A surface built from helices poses a mixed chemical problem: a binder must cover exposed hydrocarbon while satisfying the polar and charged groups beside it. On the UPF0122 protein SAS1170 from Staphylococcus aureus, the site addressed here placed leucine, valine and aromatic side chains among acidic and basic ones. The binder was a nanobody of 114 residues.

Target sequence: MGQNDLVKTLRMNYLFDFYQSLLTNKQRNYLELFYLEDYSLSEIADTFNVSRQAVYDNIRRTGDLVEDYEKKLELYQKFEQRREIYDEMKQHLSNPEQIQRYIQQLEDLE

Starting nanobody: QVQLVETGGGLVQPGGSLRLSCTASGFNFSGKMMTWYRQAPGKQRELVAVIAGFDGRSNYTDSVRGRFTISRDNTKNMVYLQMNSLKPEDTAVYYCNVLNNNSWGQGTQVTVSS

In silico complex, binder last:
């Protein structure tokens, strides 16, 4: 696994959590096995009795589709931004004026 | 300006343990993926571990999986690397970083030798 593969795999775990219900069963199974279960392309191909190239093409296109969903919907990005604001609010619980500003920031993410 | 300060390195015997710490500043630390890299003499810097911003999901290279544990404390802006069952091949300068940042701290030297 290359250096950037560790980061891409972790990102895909999050995107899978948000977008898996928008995928076909085949797309979901291949993406899950490859990114979440760390199966090789050959292992997935053997499991489903298809060519390695067919598995690769499906995973590549599904990954692109999931990234396009995130580009349009930003579910993962907004999740991260909300968590950041929650953490900041926890540090300022005794300042009502600042809490209201954080609430406005959360409303702006809608 | 991103600033990263690594501490905790040292000389340790094979099979020993060390805990590295990284203090991060100059960016919004919460929510950012944080990384540990290492660079052995004469080799390129390599990514060793990565940790997500909030729920602690992490990933490791195969050579350290099961022996190293990355963790973070968002209240202190700190990232840690617990290194157990150390081997001579783990000898390197260890660096932390935030994803997509091109500047590096001084690193911390880990030497595993009998």

Numbering ran sequentially along each chain and followed no antibody scheme. All structures and effects on binding were computed from a model's assessment of the interface, and none was measured. Each design was made from, and compared with, the best one so far, called the baseline.

## Design 1: Phe29Ile + Met33Trp + Asn101Gly

Phe29Ile + Met33Trp + Asn101Gly was predicted to boost binding and became the baseline. In the nanobody's CDR1, Met33 had touched only target Leu10. Trp33 spread across Val7, Leu10, Arg11 and Tyr14 and hydrogen-bonded to Tyr76 and Glu80. An indole offers both a broad face and a polar NH, which plausibly suited this mixed patch. Positions 29 (CDR1) and 101 (CDR3) made no lasting target contact before or after, although their contribution could not be separated out.

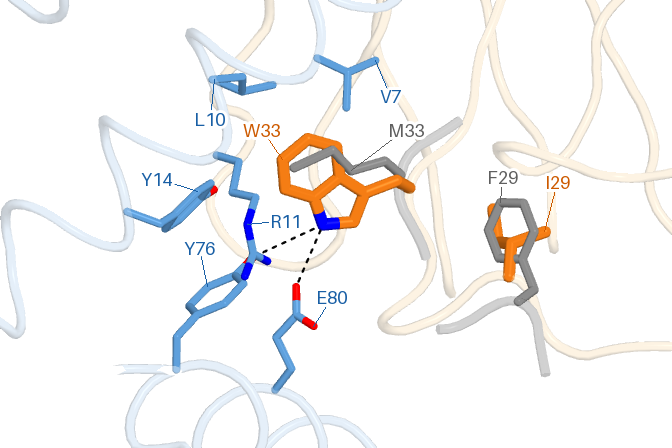
Met33Trp and Phe29Ile with target Val7, Leu10, Arg11, Tyr14, Tyr76 and Glu80; old side chains are gray, new ones orange and target residues blue. These views use one predicted model apiece and draw its polar contacts as dashes; a bond that most other predictions lack is treated as absent in the text.

## Design 2: Arg57His + Ser58Val

The predicted effect of Arg57His + Ser58Val was strongly negative, and no reliable binding pose emerged. In CDR2, Arg57 had lain against target Tyr14 and formed a salt bridge with Asp17, while Ser58 had grazed Leu10. Histidine, shorter and mostly neutral, would probably not sustain that bridge, though Val58 may also have mattered.

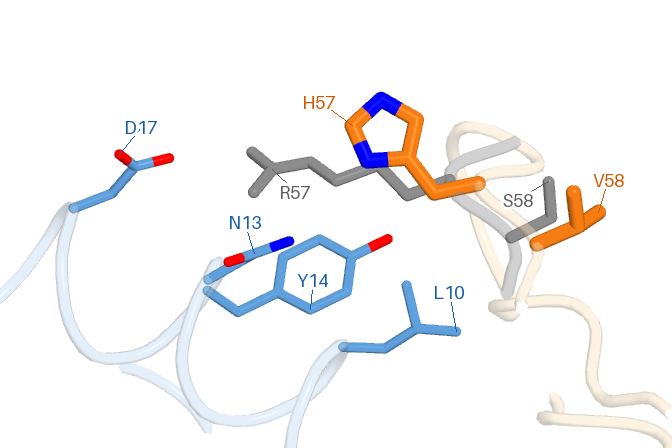
Arg57His and Ser58Val with target Leu10, Asn13, Tyr14 and Asp17.

## Design 3: Gly53Ala

Gly53Ala left predicted binding essentially unchanged and was not retained. This CDR2 glycine had no persistent contact, and the added methyl group merely brushed target Glu80.

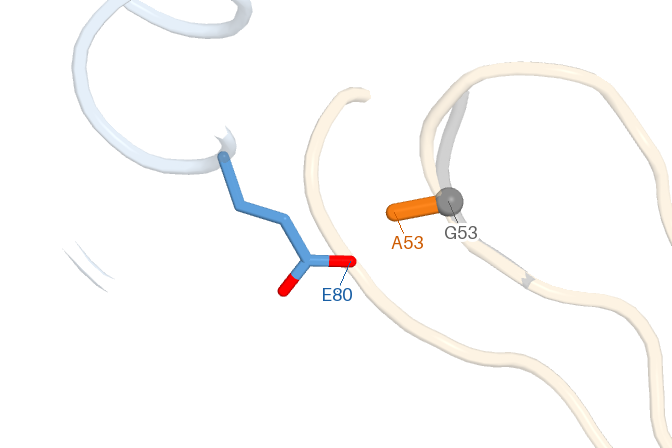
Gly53Ala beside target Glu80.

## Design 4: Ser30Arg + Asp55Thr + Leu99Phe

Ser30Arg + Asp55Thr + Leu99Phe was predicted to diminish binding severely, leaving the nanobody without a credible placement. Asp55 in CDR2 had packed against and hydrogen-bonded to target Tyr14. Ser30 in CDR1 had skimmed Glu84 and Asp87, and Leu99 in CDR3 had rested on Val7. Losing a carboxylate well suited to a tyrosine hydroxyl was one possible cause, and crowding by Arg30 another.

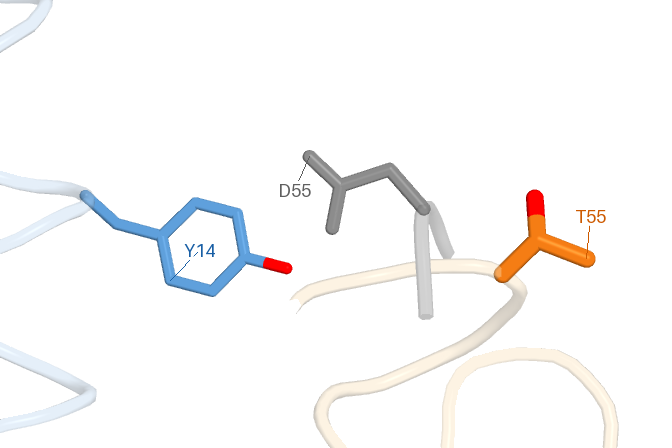
Asp55Thr, superimposed on the baseline pose, with target Tyr14.

## Design 5: Trp33Leu

Trp33Leu was computed to be unfavorable. Leucine made only glancing contact with target Val7 and Leu10, giving up the packing on Arg11 and Tyr14 and the hydrogen bonds to Tyr76 and Glu80. Binder Phe54 gained contact with Phe79, evidently without compensating. A short, branched side chain seemed to lack the reach this position needed.

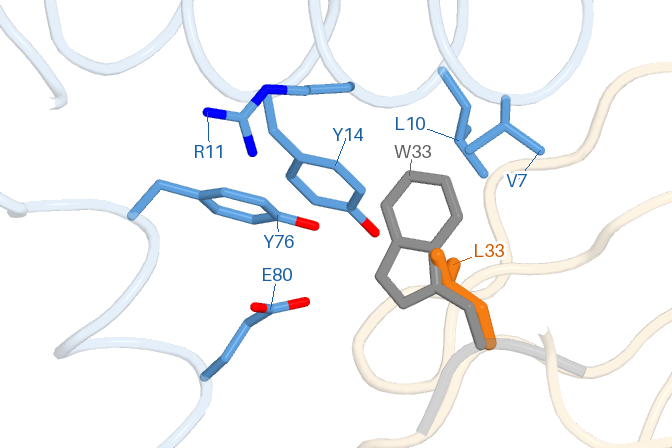
Trp33Leu with target Val7, Leu10, Arg11, Tyr14, Tyr76 and Glu80.

## Design 6: Asn28Thr

The predicted effect of Asn28Thr was neutral, so the baseline stood. A marginal CDR1 contact with target Glu88 disappeared, as did the hydrogen bond from binder Trp33 to Tyr76. Meanwhile, binder Phe54 picked up Tyr14 and Phe79, and binder Thr61 met Leu6. These shifts may have cancelled out.

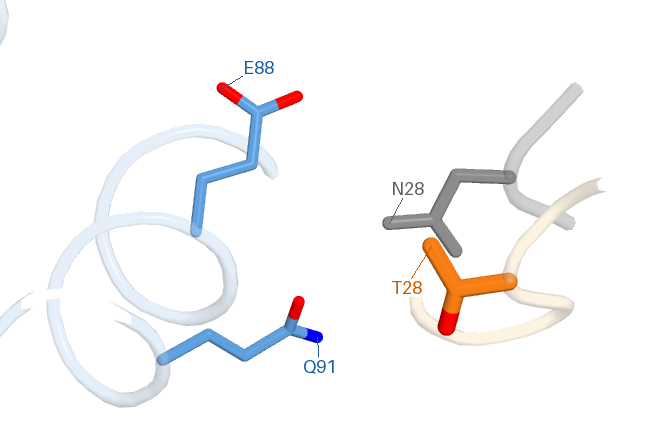
Asn28Thr near target Glu88 and Gln91.

## Design 7: Phe54Asp

With Phe54Asp, the nanobody was predicted to bind about as well as the baseline, which was kept. The CDR2 phenyl ring had packed on target Glu80 and Arg83. Aspartate instead met Tyr14 and Phe79 and hydrogen-bonded to Tyr76, while binder Asn74 gained a hydrogen bond to Asp87. These polar gains may have offset the new carboxylate's proximity to the like charge of Glu80.

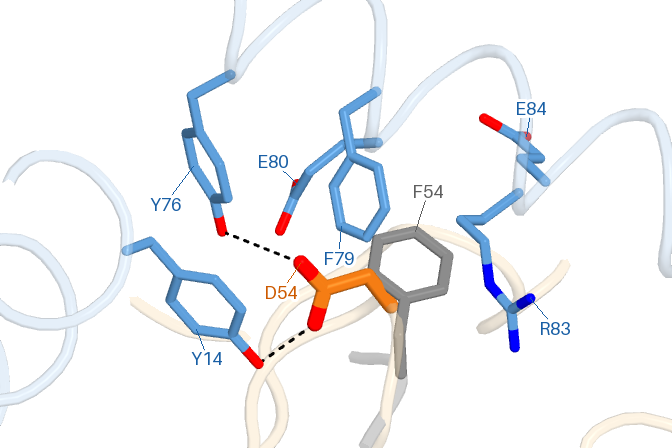
Phe54Asp among target Tyr14, Tyr76, Phe79, Glu80, Arg83 and Glu84.

## Design 8: Ser30Arg + Val50Thr + Asp55Asn

Ser30Arg + Val50Thr + Asp55Asn was computed to be highly unfavorable, and the complex could not be modelled with confidence. Threonine put a hydroxyl where Val50 in CDR2 had covered target Leu10, and asparagine removed the charge from the hydrogen-bonding partner of Tyr14. As in design 4, Arg30 accompanied the loss of Asp55, so their effects remained entangled.

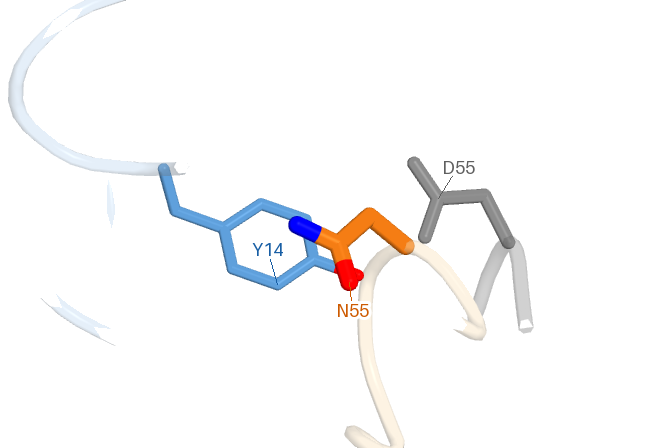
Asp55Asn, overlaid on the baseline pose, with target Tyr14.

## Design 9: Ala52Phe

Ala52Phe was predicted to diminish binding. Alanine in CDR2 had packed on target Tyr14, and phenylalanine kept that contact while adding Glu80. Binder Ser30 and Phe54 also gained packing, on Asp87 and Phe79 respectively. The contacts alone did not explain the decline, but a bulky ring may have hindered the loop from settling around Tyr14.

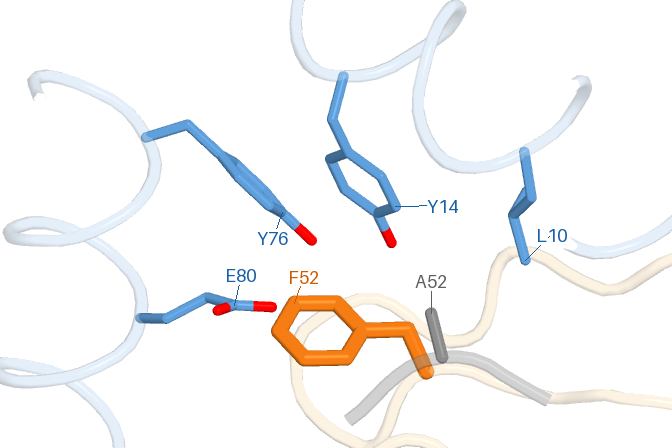
Ala52Phe with target Leu10, Tyr14, Tyr76 and Glu80.

## Design 10: Asn28Thr + Asn100Gly

Asn28Thr + Asn100Gly had no appreciable predicted effect and was set aside. The faint contact with target Glu88 was again lost, and binder Phe54 again reached Phe79. Position 100 in CDR3 engaged the target as neither asparagine nor glycine, consistent with a peripheral role.

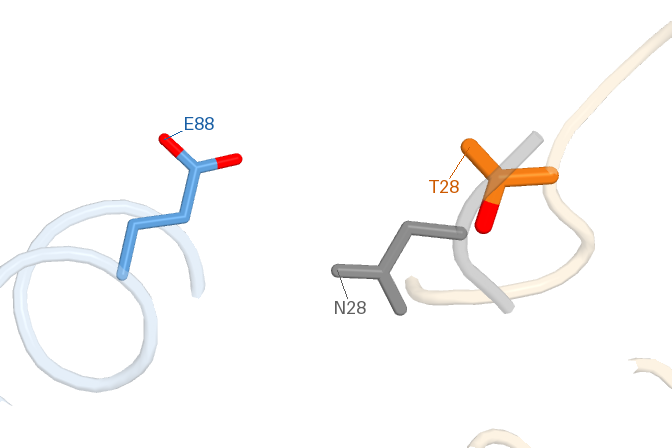
Asn28Thr near target Glu88.

## Design 11: Leu99Trp

Leu99Trp was computed to be neutral and was not adopted. Both side chains packed on target Val7, and the larger ring found no further partner. This CDR3 position appeared to tolerate hydrophobic bulk without profiting from it.

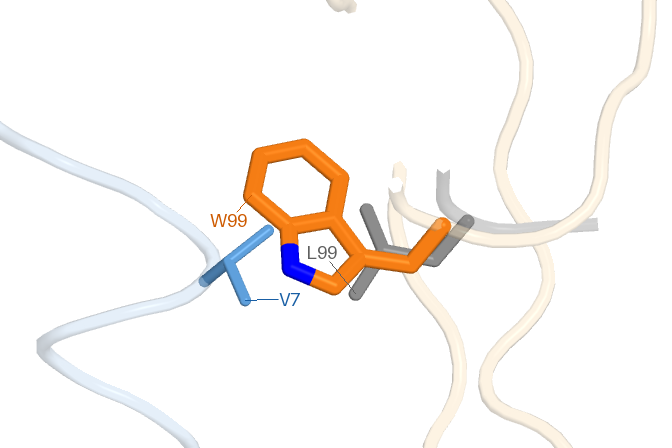
Leu99Trp against target Val7.

## Design 12: Asn28Ser + Ala52Ile + Asn59Arg

The design carrying Asn28Ser + Ala52Ile + Asn59Arg was predicted to bind worse. Asn59 in CDR2 had packed on target Leu6 and hydrogen-bonded to its backbone. Arginine traded that bond for one to the backbone of target Tyr35, formed a salt bridge with Asp38, and lay along Leu6, Thr9 and Leu10. Ser28 still grazed Glu88, and binder Thr61 reached Leu6. Ile52 touched Leu10 as well as Tyr14, but binder Trp33 lost its packing on Tyr14. Crowding at position 52 would fit both this result and design 9, though it was not isolated here.

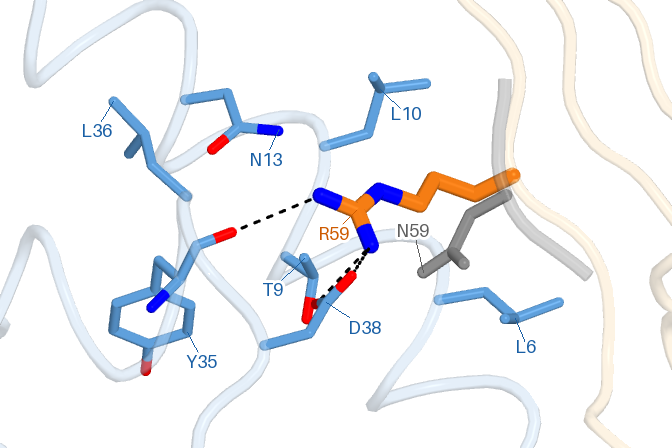
Asn59Arg with target Leu6, Thr9, Leu10, Asn13, Tyr35, Leu36 and Asp38.

## Design 13: Asn28Ser + Trp33Met + Gly53Ala

For Asn28Ser + Trp33Met + Gly53Ala, the predicted effect was negative. Methionine held only target Leu10, forfeiting the indole's wider packing and its hydrogen bonds. Neither Ser28 nor Ala53 made a stable contact. Since Gly53Ala alone had been neutral, reduced coverage by residue 33 was the likeliest explanation in this background.

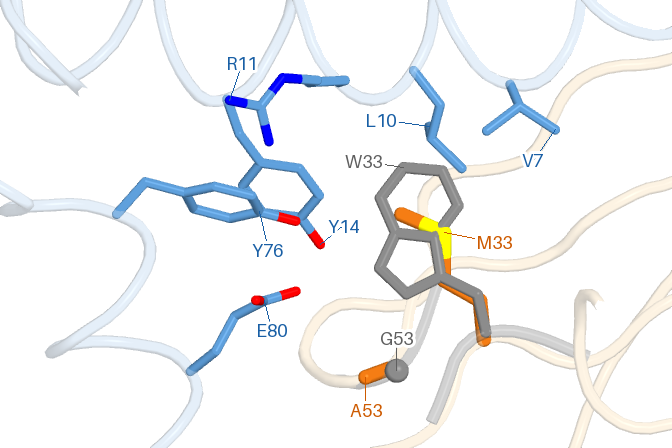
Trp33Met and Gly53Ala with target Val7, Leu10, Arg11, Tyr14, Tyr76 and Glu80.

## Design 14: Phe54Arg + Ser58Ile + Leu99Ile

Phe54Arg + Ser58Ile + Leu99Ile was predicted to bind far worse, with no dependable pose. A long cation replaced the ring that had lain on target Glu80 and Arg83, and might have been repelled by the latter. The other mutations put β-branched residues at the contacts with Leu10 and Val7. Design 2 had also branched position 58, but neither design tested that change alone.

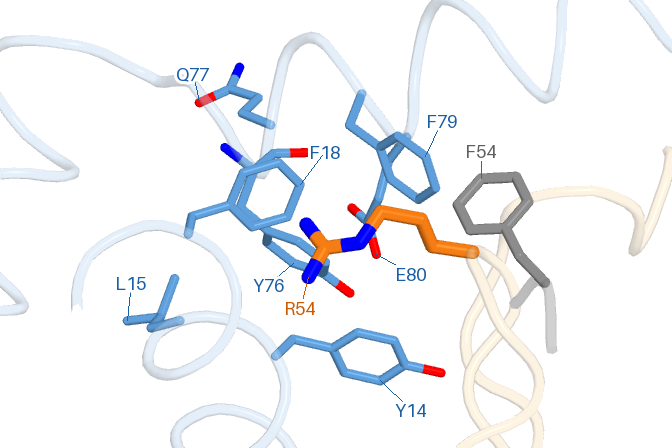
Phe54Arg, placed on the baseline pose, with target Tyr14, Leu15, Phe18, Tyr76, Gln77, Phe79 and Glu80.

## Design 15: Phe54Tyr + Asp55Gln + Arg57Pro

Phe54Tyr + Asp55Gln + Arg57Pro was computed to be strongly unfavorable, and the binding mode became uncertain. Tyrosine preserved the ring at position 54, but both CDR2 residues that had flanked target Tyr14 were replaced. Proline could not form a salt bridge with Asp17 and may also have distorted the backbone.

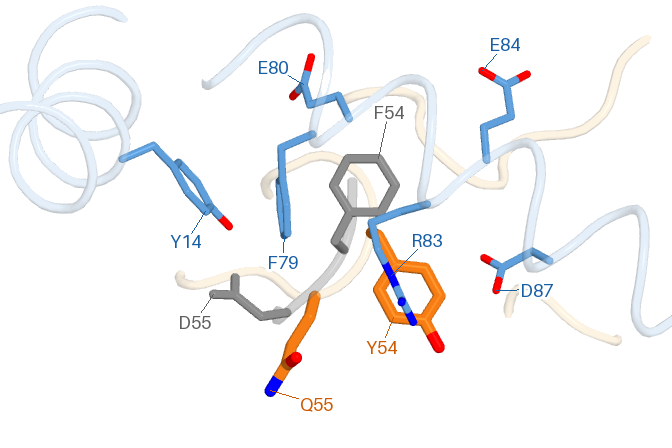
Phe54Tyr and Asp55Gln, overlaid on the baseline pose, with target Tyr14, Phe79, Glu80, Arg83, Glu84 and Asp87.

## Design 16: Ala52Gly

Ala52Gly was predicted to boost binding and was carried forward as the baseline. Without its methyl group, residue 52 only brushed target Leu10 and Tyr14. Its neighbors gained, however: binder Phe54 packed on Tyr14 and Phe79, and Arg57 hydrogen-bonded to Asn13. Together with the phenylalanine and isoleucine results, this suggested that extra room or flexibility let CDR2 seat more closely.

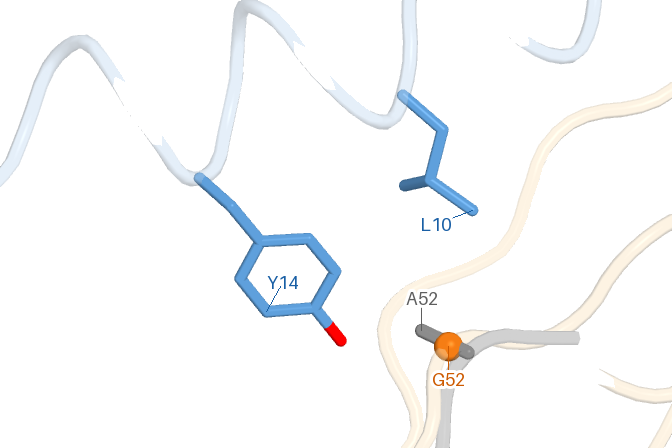
Ala52Gly beside target Leu10 and Tyr14.

## Design 17: Ser30Arg + Ile51Pro + Arg57Lys

The predicted effect of Ser30Arg + Ile51Pro + Arg57Lys was sharply negative, and no trustworthy complex was obtained. Arg57 had engaged the backbone and side chain of target Asn13, along with Tyr14 and Asp17. Lysine kept the charge but lacked the flat, multiple-donor guanidinium group. Ser30 had hydrogen-bonded to Asp87, and Ile51, only lightly touching Leu10, gave way to a proline that could disrupt the strand entering CDR2. Any of these changes might have been responsible.

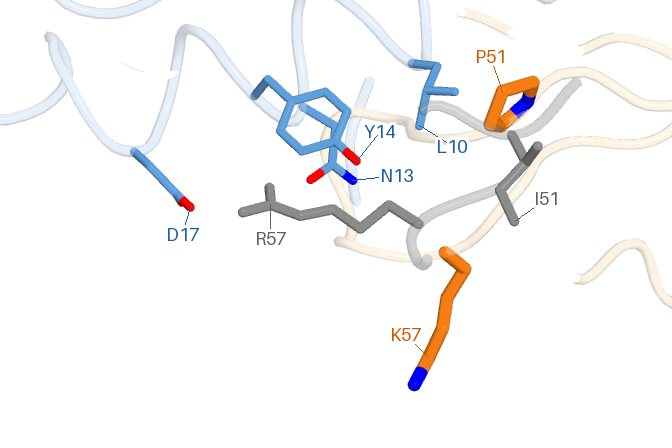
Arg57Lys and Ile51Pro, superimposed on the baseline pose, with target Leu10, Asn13, Tyr14 and Asp17.

## Design 18: Trp33Met + Phe54His

Trp33Met + Phe54His was computed to be favorable and replaced the baseline. His54 kept the ring's packing on target Tyr14, Phe79, Glu80 and Arg83 and added a hydrogen bond to Glu80. Met33 surrendered the tryptophan's contacts with Val7, Tyr76 and Glu80, but covered Leu10, Arg11 and Tyr14, more than in design 13. Binder Asn28 and Ser30 also settled against Glu84. Histidine may have taken over as the polar partner of Glu80, with Gly52 allowing methionine a closer fit, but neither mutation was tested alone.

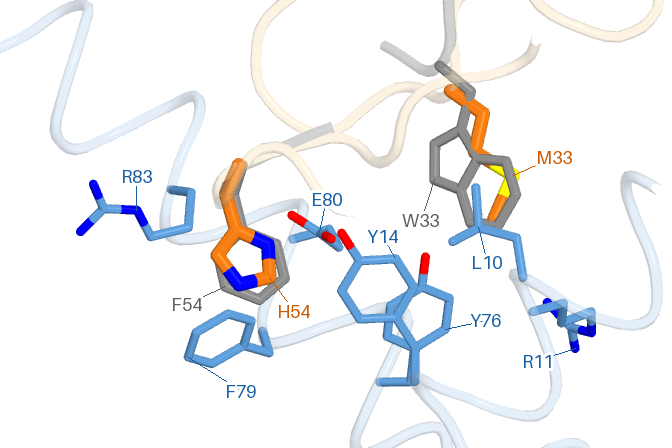
Trp33Met and Phe54His with target Leu10, Arg11, Tyr14, Tyr76, Phe79, Glu80 and Arg83.

## Design 19: Asn59Thr + Leu99Lys

Asn59Thr + Leu99Lys was predicted to diminish binding greatly. Thr59 preserved the hydrogen bond to the backbone of target Leu6, while its packing moved from Leu6 to Thr9 and Leu10. Lys99 still lay on Val7 but brought a positive charge close to Arg11, and binder Asn28 lost its packing on Glu84. Repulsion was a plausible cause, given that uncharged tryptophan had been tolerated at position 99, although Thr59 could have contributed.

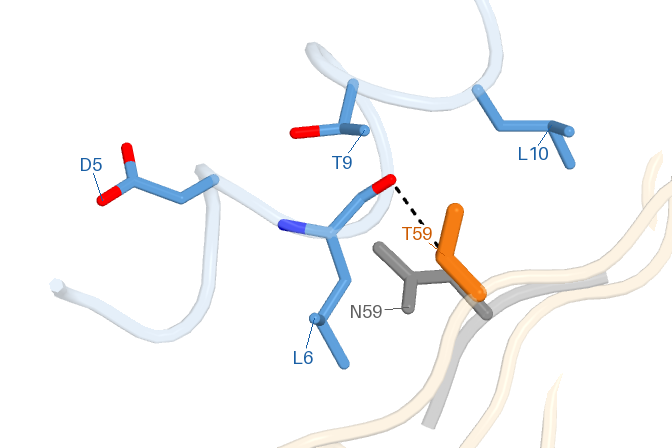
Asn59Thr with target Asp5, Leu6, Thr9 and Leu10.

## The resulting interface

Design 18 was the best overall, with a confidently modelled interface, and was predicted to bind far better than the starting nanobody. It carried Phe29Ile + Ala52Gly + Phe54His + Asn101Gly, position 33 having returned to methionine.

Final nanobody: QVQLVETGGGLVQPGGSLRLSCTASGFNISGKMMTWYRQAPGKQRELVAVIGGHDGRSNYTDSVRGRFTISRDNTKNMVYLQMNSLKPEDTAVYYCNVLNGNSWGQGTQVTVSS

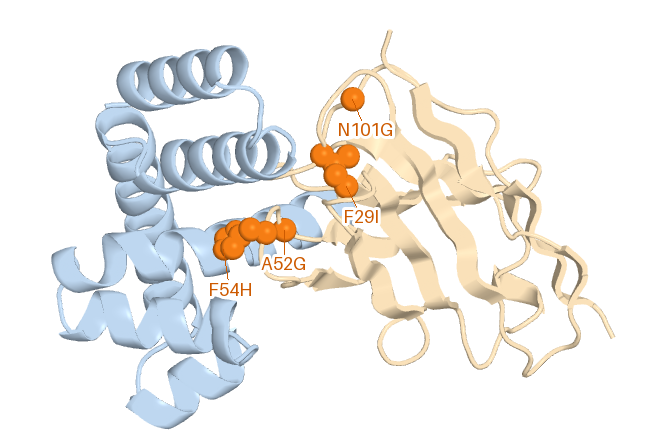
The final complex, with the target in pale blue, the binder in pale orange and side chains that differ from the start as orange spheres.

The predictions favored a binder organized around target Tyr14, with Asp55 hydrogen-bonding to it and Arg57 lying against it while engaging Asn13 and Asp17. Glycine was preferred at position 52. Position 33 called for a long or broad side chain over Leu10, Arg11 and Tyr14: tryptophan, or methionine in the company of Gly52 and His54. In either arrangement, a ring NH was available to target Glu80.

Around this core, binder Leu47, Val50 and Leu99 covered the hydrophobic Leu6, Leu10 and Val7, and Asn59 bonded to the Leu6 backbone. In CDR1, Asn28 and Ser30 hydrogen-bonded to target Glu88 and Asp87, and Lys32 paired with Glu84.

The predictions disfavored bulk at position 52 and leucine at position 33. They also argued against replacing Asp55 or Arg57, placing arginine at position 30, branching position 58 or bringing a cation near target Arg11, although these cautions all rested on combined mutations.